User: The target is bacterial primosomal replication protein N: MPPEDKPGNLTQLSGRLLERGALRRTPAGIPVLEFLLAHVSTQVEADVERKVECEMACVAMGRPAQVLLAAKPGDGIRVAGFLAARSLKRRSPILHVNTVEFVEGTENGIQAEK
The starting minibinder is: GVEELDEDFLDPLWAAAKLWDYAEEALERVEREGREEDARRLRELMERMRRAFAEASAAGPLGAAYTSRRFVEAAEELKRLVKRILSE

This is the structural model for those sequences.
């Protein structure tokens, strides 16, 4: 893994688009789209292979939100961005997506650098 | 629902988008129902919010525009009205 010079907050995740919220726009017209990403993979942890799954709450703004307007439930996508709390009181992480790539019809996710 | 407007979202763009969306919903509802005073007030507050944003963002970063005093004041007034309308 390459070294980093500043505090890390880069999360990459591949999965299927499970739910996509309605498109919202700021007063300035910036699109904002909430969505849920369903992840399933096999990982190695302490030399033990295990199946893992999760559903990640995501939000995209600007160009990534525009790209996701073409997405349909079940589409395979690879996302990257940063984690942040939803609100002052709700501390669970939301993935703020900066990049989106569509993966056609397969779950052979390969990590995207960004 | 509209009660999510009570939450202190940490991302100002996300918060602004939620409020704006509910404001558009409220405006559509009151226009459909012929509630002229509410419609006029909603449009006024929405325009004040948009104008305050434009003024704050003319030379500065967009994030600062979403937290400027005039923008926040208009947004708080709009939030109160939207919550009243959509809670009826």
């Amino acid at each position: 893994m390459p070294p980093e010079d500043k505090p890390g907050n880069l999360t990459q995740l591949s999965g299927r688009l499970l739910e996509r919220g309605a498109l919202r726009r700021t007063p300035a017209g910036i699109p904002v789209l909430e969505f849920l990403l369903a992840h399933v993979s096999t990982q190695v942890e302490a030399d033990v292979e295990r199946k893992v799954e999760c559903e990640m709450a995501c939000v995209a703004m600007g160009r990534p939100a525009q790209v996701l307007l073409a997405a349909k439930p079940g589409d395979g996508i690879r996302v990257a961005g940063f984690l942040a709390a939803r609100s002052l009181k709700r501390r669970s992480p939301i993935l703020h997506v900066n990049t989106v790539e569509f993966v056609e019809g397969t779950e052979n996710g390969i990590q995207a650098e960004k | 629902g509209v009660e999510e407007l009570d939450e202190d979202f940490l991302d100002p763009l996300w918060a602004a988008a939620k409020l704006w969306d509910y404001a558009e919903e409220a405006l559509e509802r009151v226009e459909r129902e012929g509630r002229e005073e509410d419609a006029r007030r909603l449009r006024e507050l929405m325009e004040r919010m948009r104008r305050a944003f434009a003024e704050a963002s003319a030379a500065g970063p967009l994030g600062a525009a979403y937290t400027s005093r005039r923008f926040v004041e208009a947004a708080e007034e709009l939030k109160r009205l939207v919550k009243r309308i959509l809670s009826e």
Where do they meet?

Model: The binder's first loop and second helix lie against target strands bearing Arg24, Glu34, Met61 and His96, and the target loop around Arg86. Its third helix meets the target's turn at Pro27 and Ala28. All structures and binding changes here are computed, not measured.

User: Is the Trp20 to Val mutant predicted to be the better binder?

Model: No, it is predicted to be worse. On the second helix, Trp20 rests against target Thr26 and Pro27. Valine reaches only Pro27, and a new contact from binder Ala16 to that proline apparently cannot replace the broad ring.

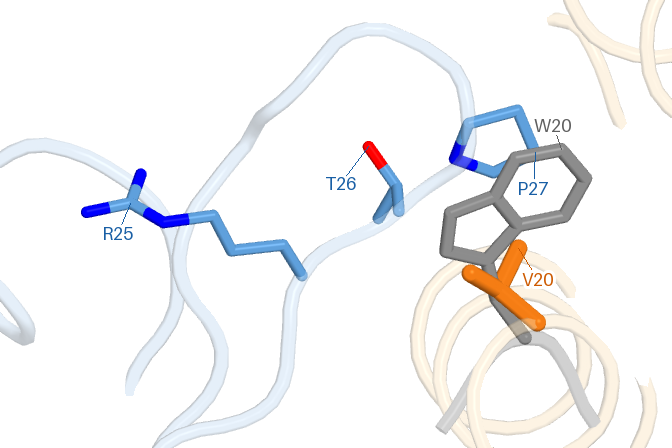
Trp20 to Val near target Thr26 and Pro27, with the old side chain gray, the new one orange and target residues blue. Only one of the repeated predictions is pictured each time, with dashes for its possible hydrogen bonds; only those that persist from model to model count as bonds in the text.

User: Does Ala17 to Phe do anything to binding?

Model: Yes, it greatly weakens predicted binding. Ala17, on the same helix, fits against target Thr26 and Val32. The mutant has no reliable placement, suggesting too little room for a ring.

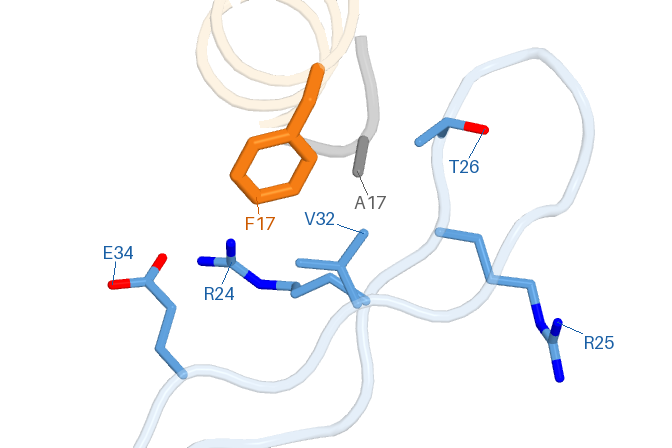
Ala17 to Phe beside target Arg24, Thr26 and Val32.

User: Would Glu7 to Gln with Leu10 to Lys make binding worse or better?

Model: Far worse, by prediction. In the binder's loop, Glu7 forms a salt bridge with target Arg90 and a hydrogen bond with Ser87, while Leu10 lies against Ala85, Ser87 and Leu88. The mutant's position is uncertain, but removing an acid and adding a positive charge plausibly suits this basic target loop poorly.

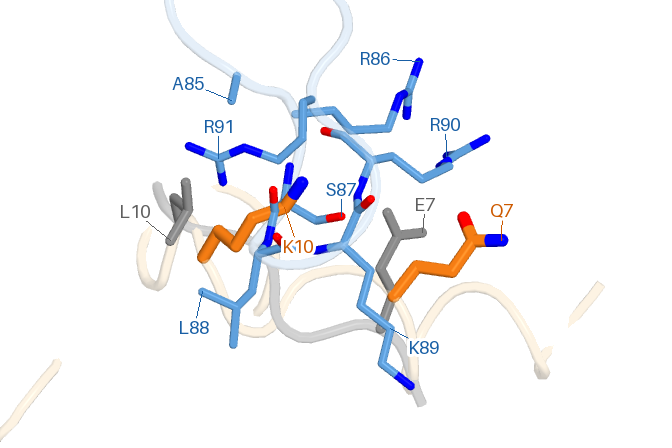
Glu7 to Gln and Leu10 to Lys, overlaid on the earlier pose near target Ser87, Leu88 and Arg90.

User: Is Ala17 to Trp a favourable substitution?

Model: No, it is predicted to be very unfavourable. As with phenylalanine, no convincing complex emerges, supporting the idea that the space by target Thr26 and Val32 is tight.

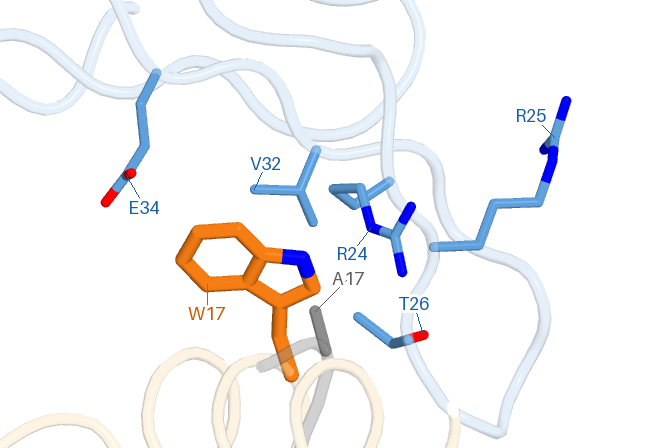
Ala17 to Trp beside target Arg24, Thr26 and Val32.

User: Does Glu7 to Lys with Leu13 to Thr give a better binder?

Model: No, a worse one is predicted, with no dependable pose. Lysine reverses the charge that pairs with target Arg90. On the second helix, threonine offers less nonpolar surface than Leu13, which covers target Thr26, Ile30 and Met61. Either could be responsible.

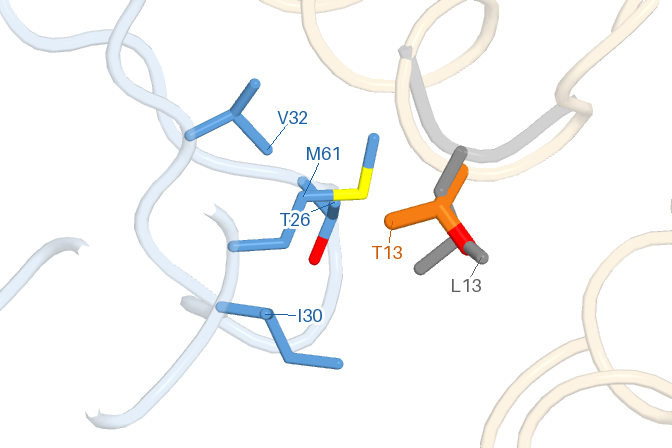
Leu13 to Thr among target Thr26, Ile30 and Met61.

User: Does Phe53 to Glu affect binding at all?

Model: Yes, it greatly strengthens predicted binding. On the third helix, Phe53 touches only target Ala28. Glutamate contacts both Pro27 and Ala28 and hydrogen-bonds to Thr26 and the Ala28 backbone, probably satisfying polar groups that a phenyl ring cannot. Binder Arg50 and Leu62 also gain contacts, though Asp11 loses its hydrogen bond to target His96. This mutant becomes the template for further substitutions.

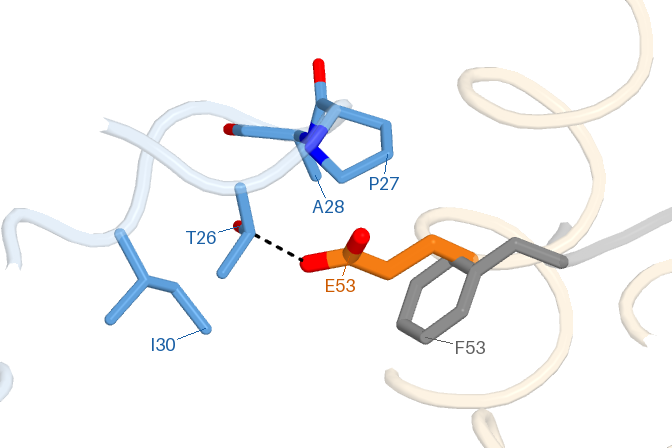
Phe53 to Glu at target Thr26, Pro27 and Ala28.

User: Would Asp11 to Leu with Leu13 to Met make this template worse or better?

Model: Much worse, the model predicts. Leucine at loop position 11 keeps aspartate's contacts with target Met61 and His96 but lacks its charge. Met13 keeps Met61 while losing Thr26 and Ile30. Both lost polarity and poorer packing may contribute.

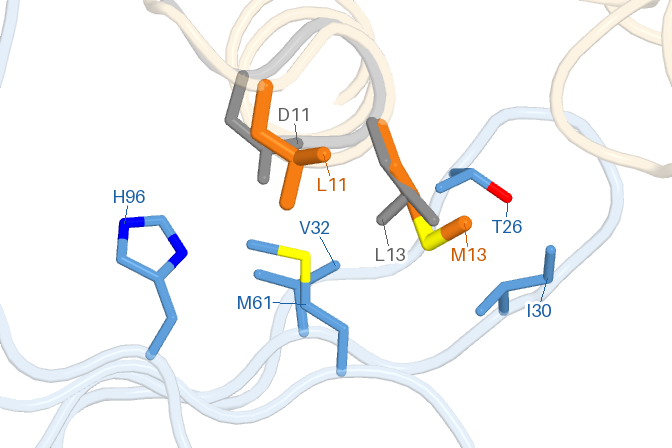
Asp11 to Leu and Leu13 to Met near target Ile30, Met61 and His96.

User: Could you say whether Glu7 to Ile with Glu53 to Asp is favourable?

Model: It is computed to be strongly unfavourable. Isoleucine gives up the links to target Ser87 and Arg90. The shorter Asp53 still touches Ala28 but loses Pro27 and glutamate's hydrogen bonds. A new bond from binder Tyr66 to target Thr26 evidently does not compensate.

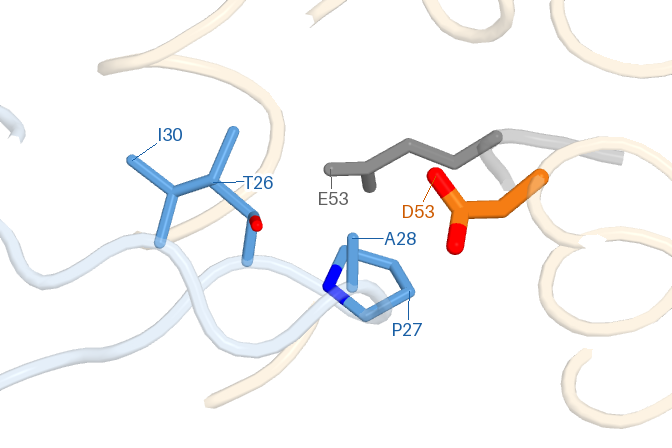
Glu53 to Asp at target Thr26, Pro27 and Ala28.

User: Is the Phe9 to Tyr mutant expected to bind better?

Model: No, it is predicted to be comparable, so the template keeps Phe9. Either ring at this loop position leans on target Arg86, and the added hydroxyl finds no new partner.

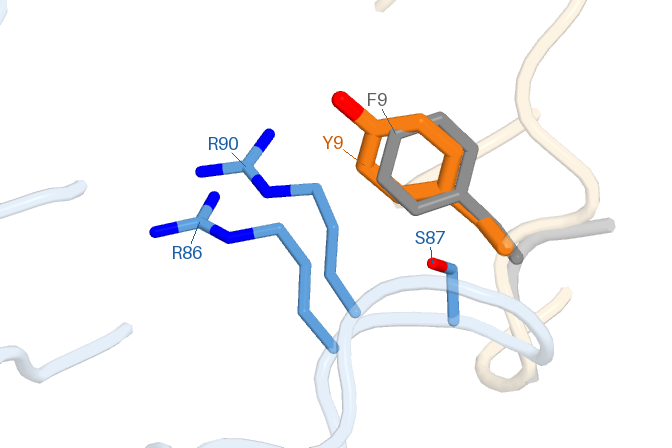
Phe9 to Tyr near target Arg86, Ser87 and Arg90.

User: Does Asp8 to Gly with Lys18 to Tyr change binding?

Model: Yes, it strengthens modelled binding. On the second helix, Lys18 pairs with target Glu34 but sits near the positive Arg24 and Arg86. Tyrosine hydrogen-bonds to all of them, plausibly relieving repulsion. In the loop, Gly8 loses aspartate's packing and backbone bond with target Leu88, while binder Glu7 gains a salt bridge to Arg86. The substitutions' effects cannot be separated, and both enter the template.

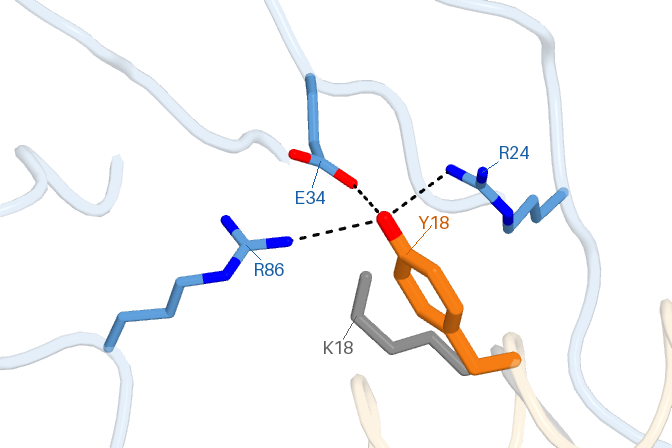
Lys18 to Tyr among target Arg24, Glu34 and Arg86.

User: Would Asp21 to Ser with Ser57 to Met be worse or better?

Model: Better, according to the prediction. Ser21, on the second helix, stays against target Arg24 but gives up a salt bridge. On the third helix, Met57 reaches target Ala28, whereas serine has no lasting contact, and binder Tyr66 engages Thr26. The added contacts may outweigh the lost charge pair, though neither substitution is tested alone. Both carry forward.

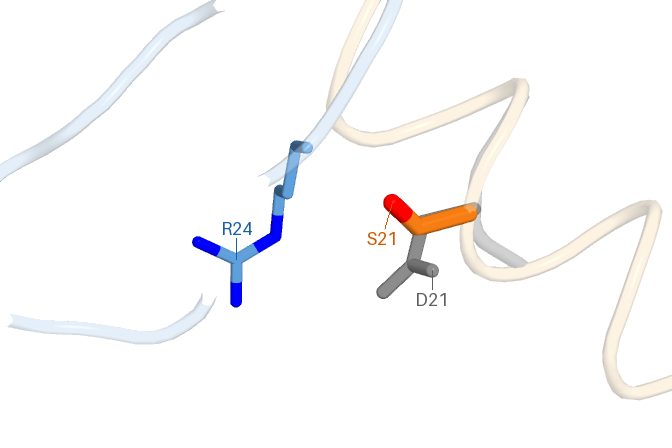
Asp21 to Ser beside target Arg24.

User: Is Asp11 to Leu with Tyr18 to Phe a favourable change?

Model: No, the prediction is markedly unfavourable. Phe18 still lies against target Arg24, but without the hydroxyl it cannot hydrogen-bond to Arg24 or Glu34. Leu11 keeps Met61 and loses His96. Removing polar groups from this partly charged surface is a likely cause.

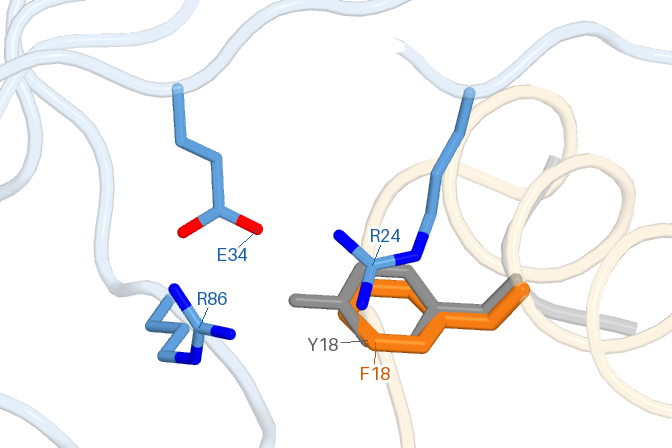
Tyr18 to Phe among target Arg24, Glu34 and Arg86.

User: Does Asp11 to Leu with Arg50 to Met make the better binder?

Model: No, it is predicted to bind worse. Leu11 again loses target His96, and neighbouring loop contacts loosen. On the third helix, Met50 touches target Pro27 just as arginine does. Suspicion falls on Leu11, although it never appears alone.

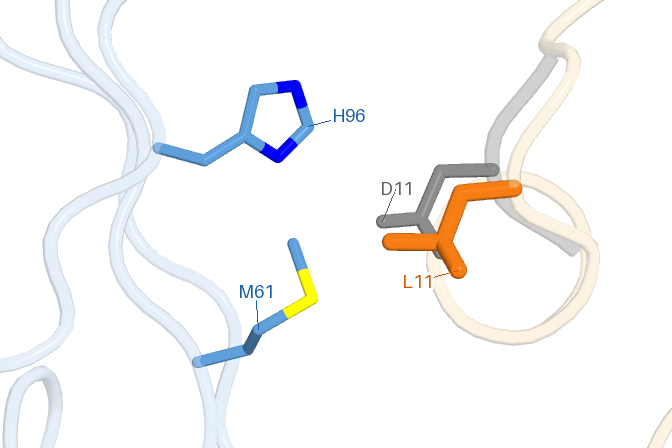
Asp11 to Leu beside target Met61 and His96.

User: Does Phe9 to Ile with Glu53 to Asp have any effect?

Model: Yes, it weakens predicted binding. Ile9 only grazes target Arg86, where the ring rests. Asp53 keeps the bond to the Ala28 backbone here but loses Thr26 and Pro27, again suggesting insufficient reach.

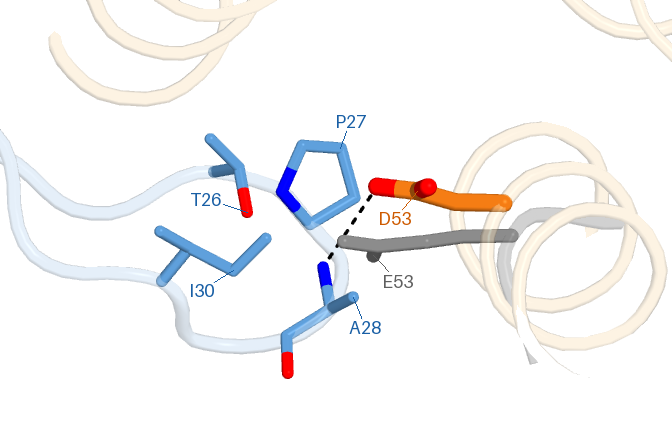
Glu53 to Asp near target Thr26, Pro27 and Ala28.

User: Would Asp11 to Glu with Ser21 to Thr make binding worse or better?

Model: Neither, by prediction, so the template stands. Glu11 keeps target Met61 but loses His96, and Thr21 only brushes Arg24. Losing the His96 contact is thus apparently tolerable, hinting that charge or polarity matters more at position 11.

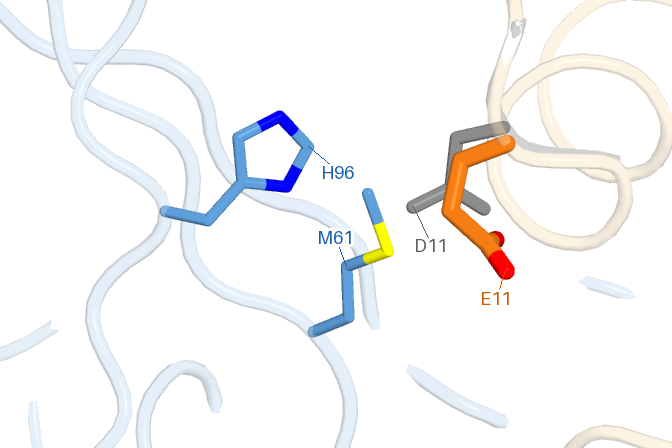
Asp11 to Glu beside target Met61 and His96.

User: Could you say whether Met49 to Tyr is favourable?

Model: It is predicted to be unfavourable. Both side chains meet target Pro27 from the third helix, but binder Leu13 loses target Thr26 and Ile30, and Tyr66 loses its bond to Thr26. The bulkier ring may shift the surrounding interface.

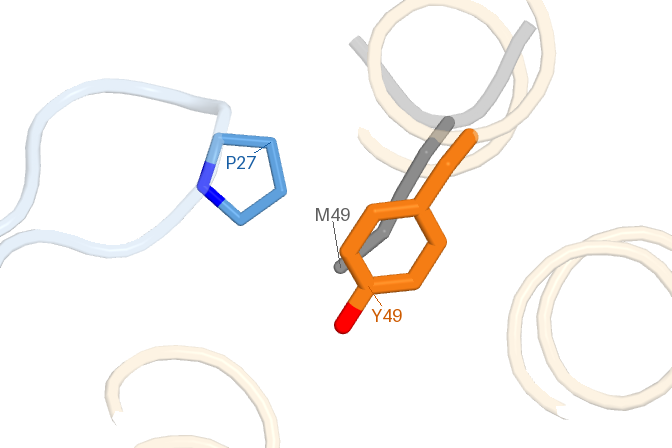
Met49 to Tyr beside target Pro27.

User: Which design comes out best overall?

Model: The template carrying Asp8 to Gly, Lys18 to Tyr, Asp21 to Ser, Phe53 to Glu and Ser57 to Met. It has a confidently modelled interface and is predicted to bind far better than the start.
Its sequence is: GVEELDEGFLDPLWAAAYLWSYAEEALERVEREGREEDARRLRELMERMRRAEAEAMAAGPLGAAYTSRRFVEAAEELKRLVKRILSE

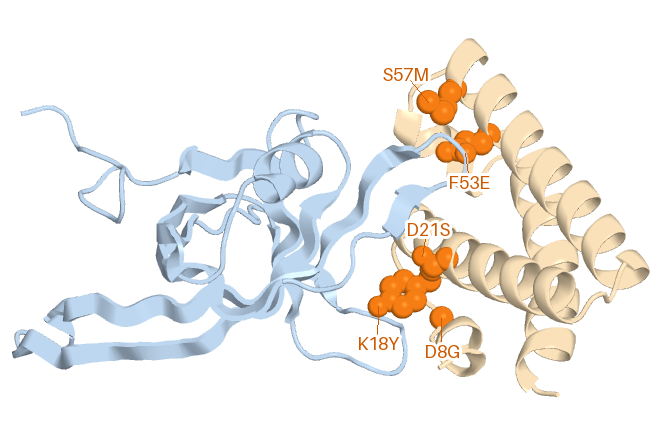
The final complex, with the target pale blue, the binder pale orange and side chains that differ from the start as orange spheres.

User: What does this target want from a binder?

Model: The predictions favour a nonpolar centre with well-placed polar groups around it. Binder Leu13 covers target Thr26, Ile30 and Met61, and a small Ala17 fits against Val32. Binder Trp14, never varied, spans target Val32, Val59, Met61 and Ile94 and bonds to Glu34.

At the target's Thr26 to Ala28 turn, they favour the reach and hydrogen bonds of Glu53, with packing from binder Trp20, Met49 and Met57. Paired substitutions suggest, less firmly, a neutral hydrogen-bonding Tyr18 between target Arg24 and Glu34, an acidic Glu7 and nonpolar Leu10 against the basic loop, and an acid at binder position 11.

They disfavour large rings at binder position 17, valine at 20 and tyrosine at 49, along with combinations that shorten Glu53, replace Glu7 or Leu13, or make position 11 or 18 nonpolar.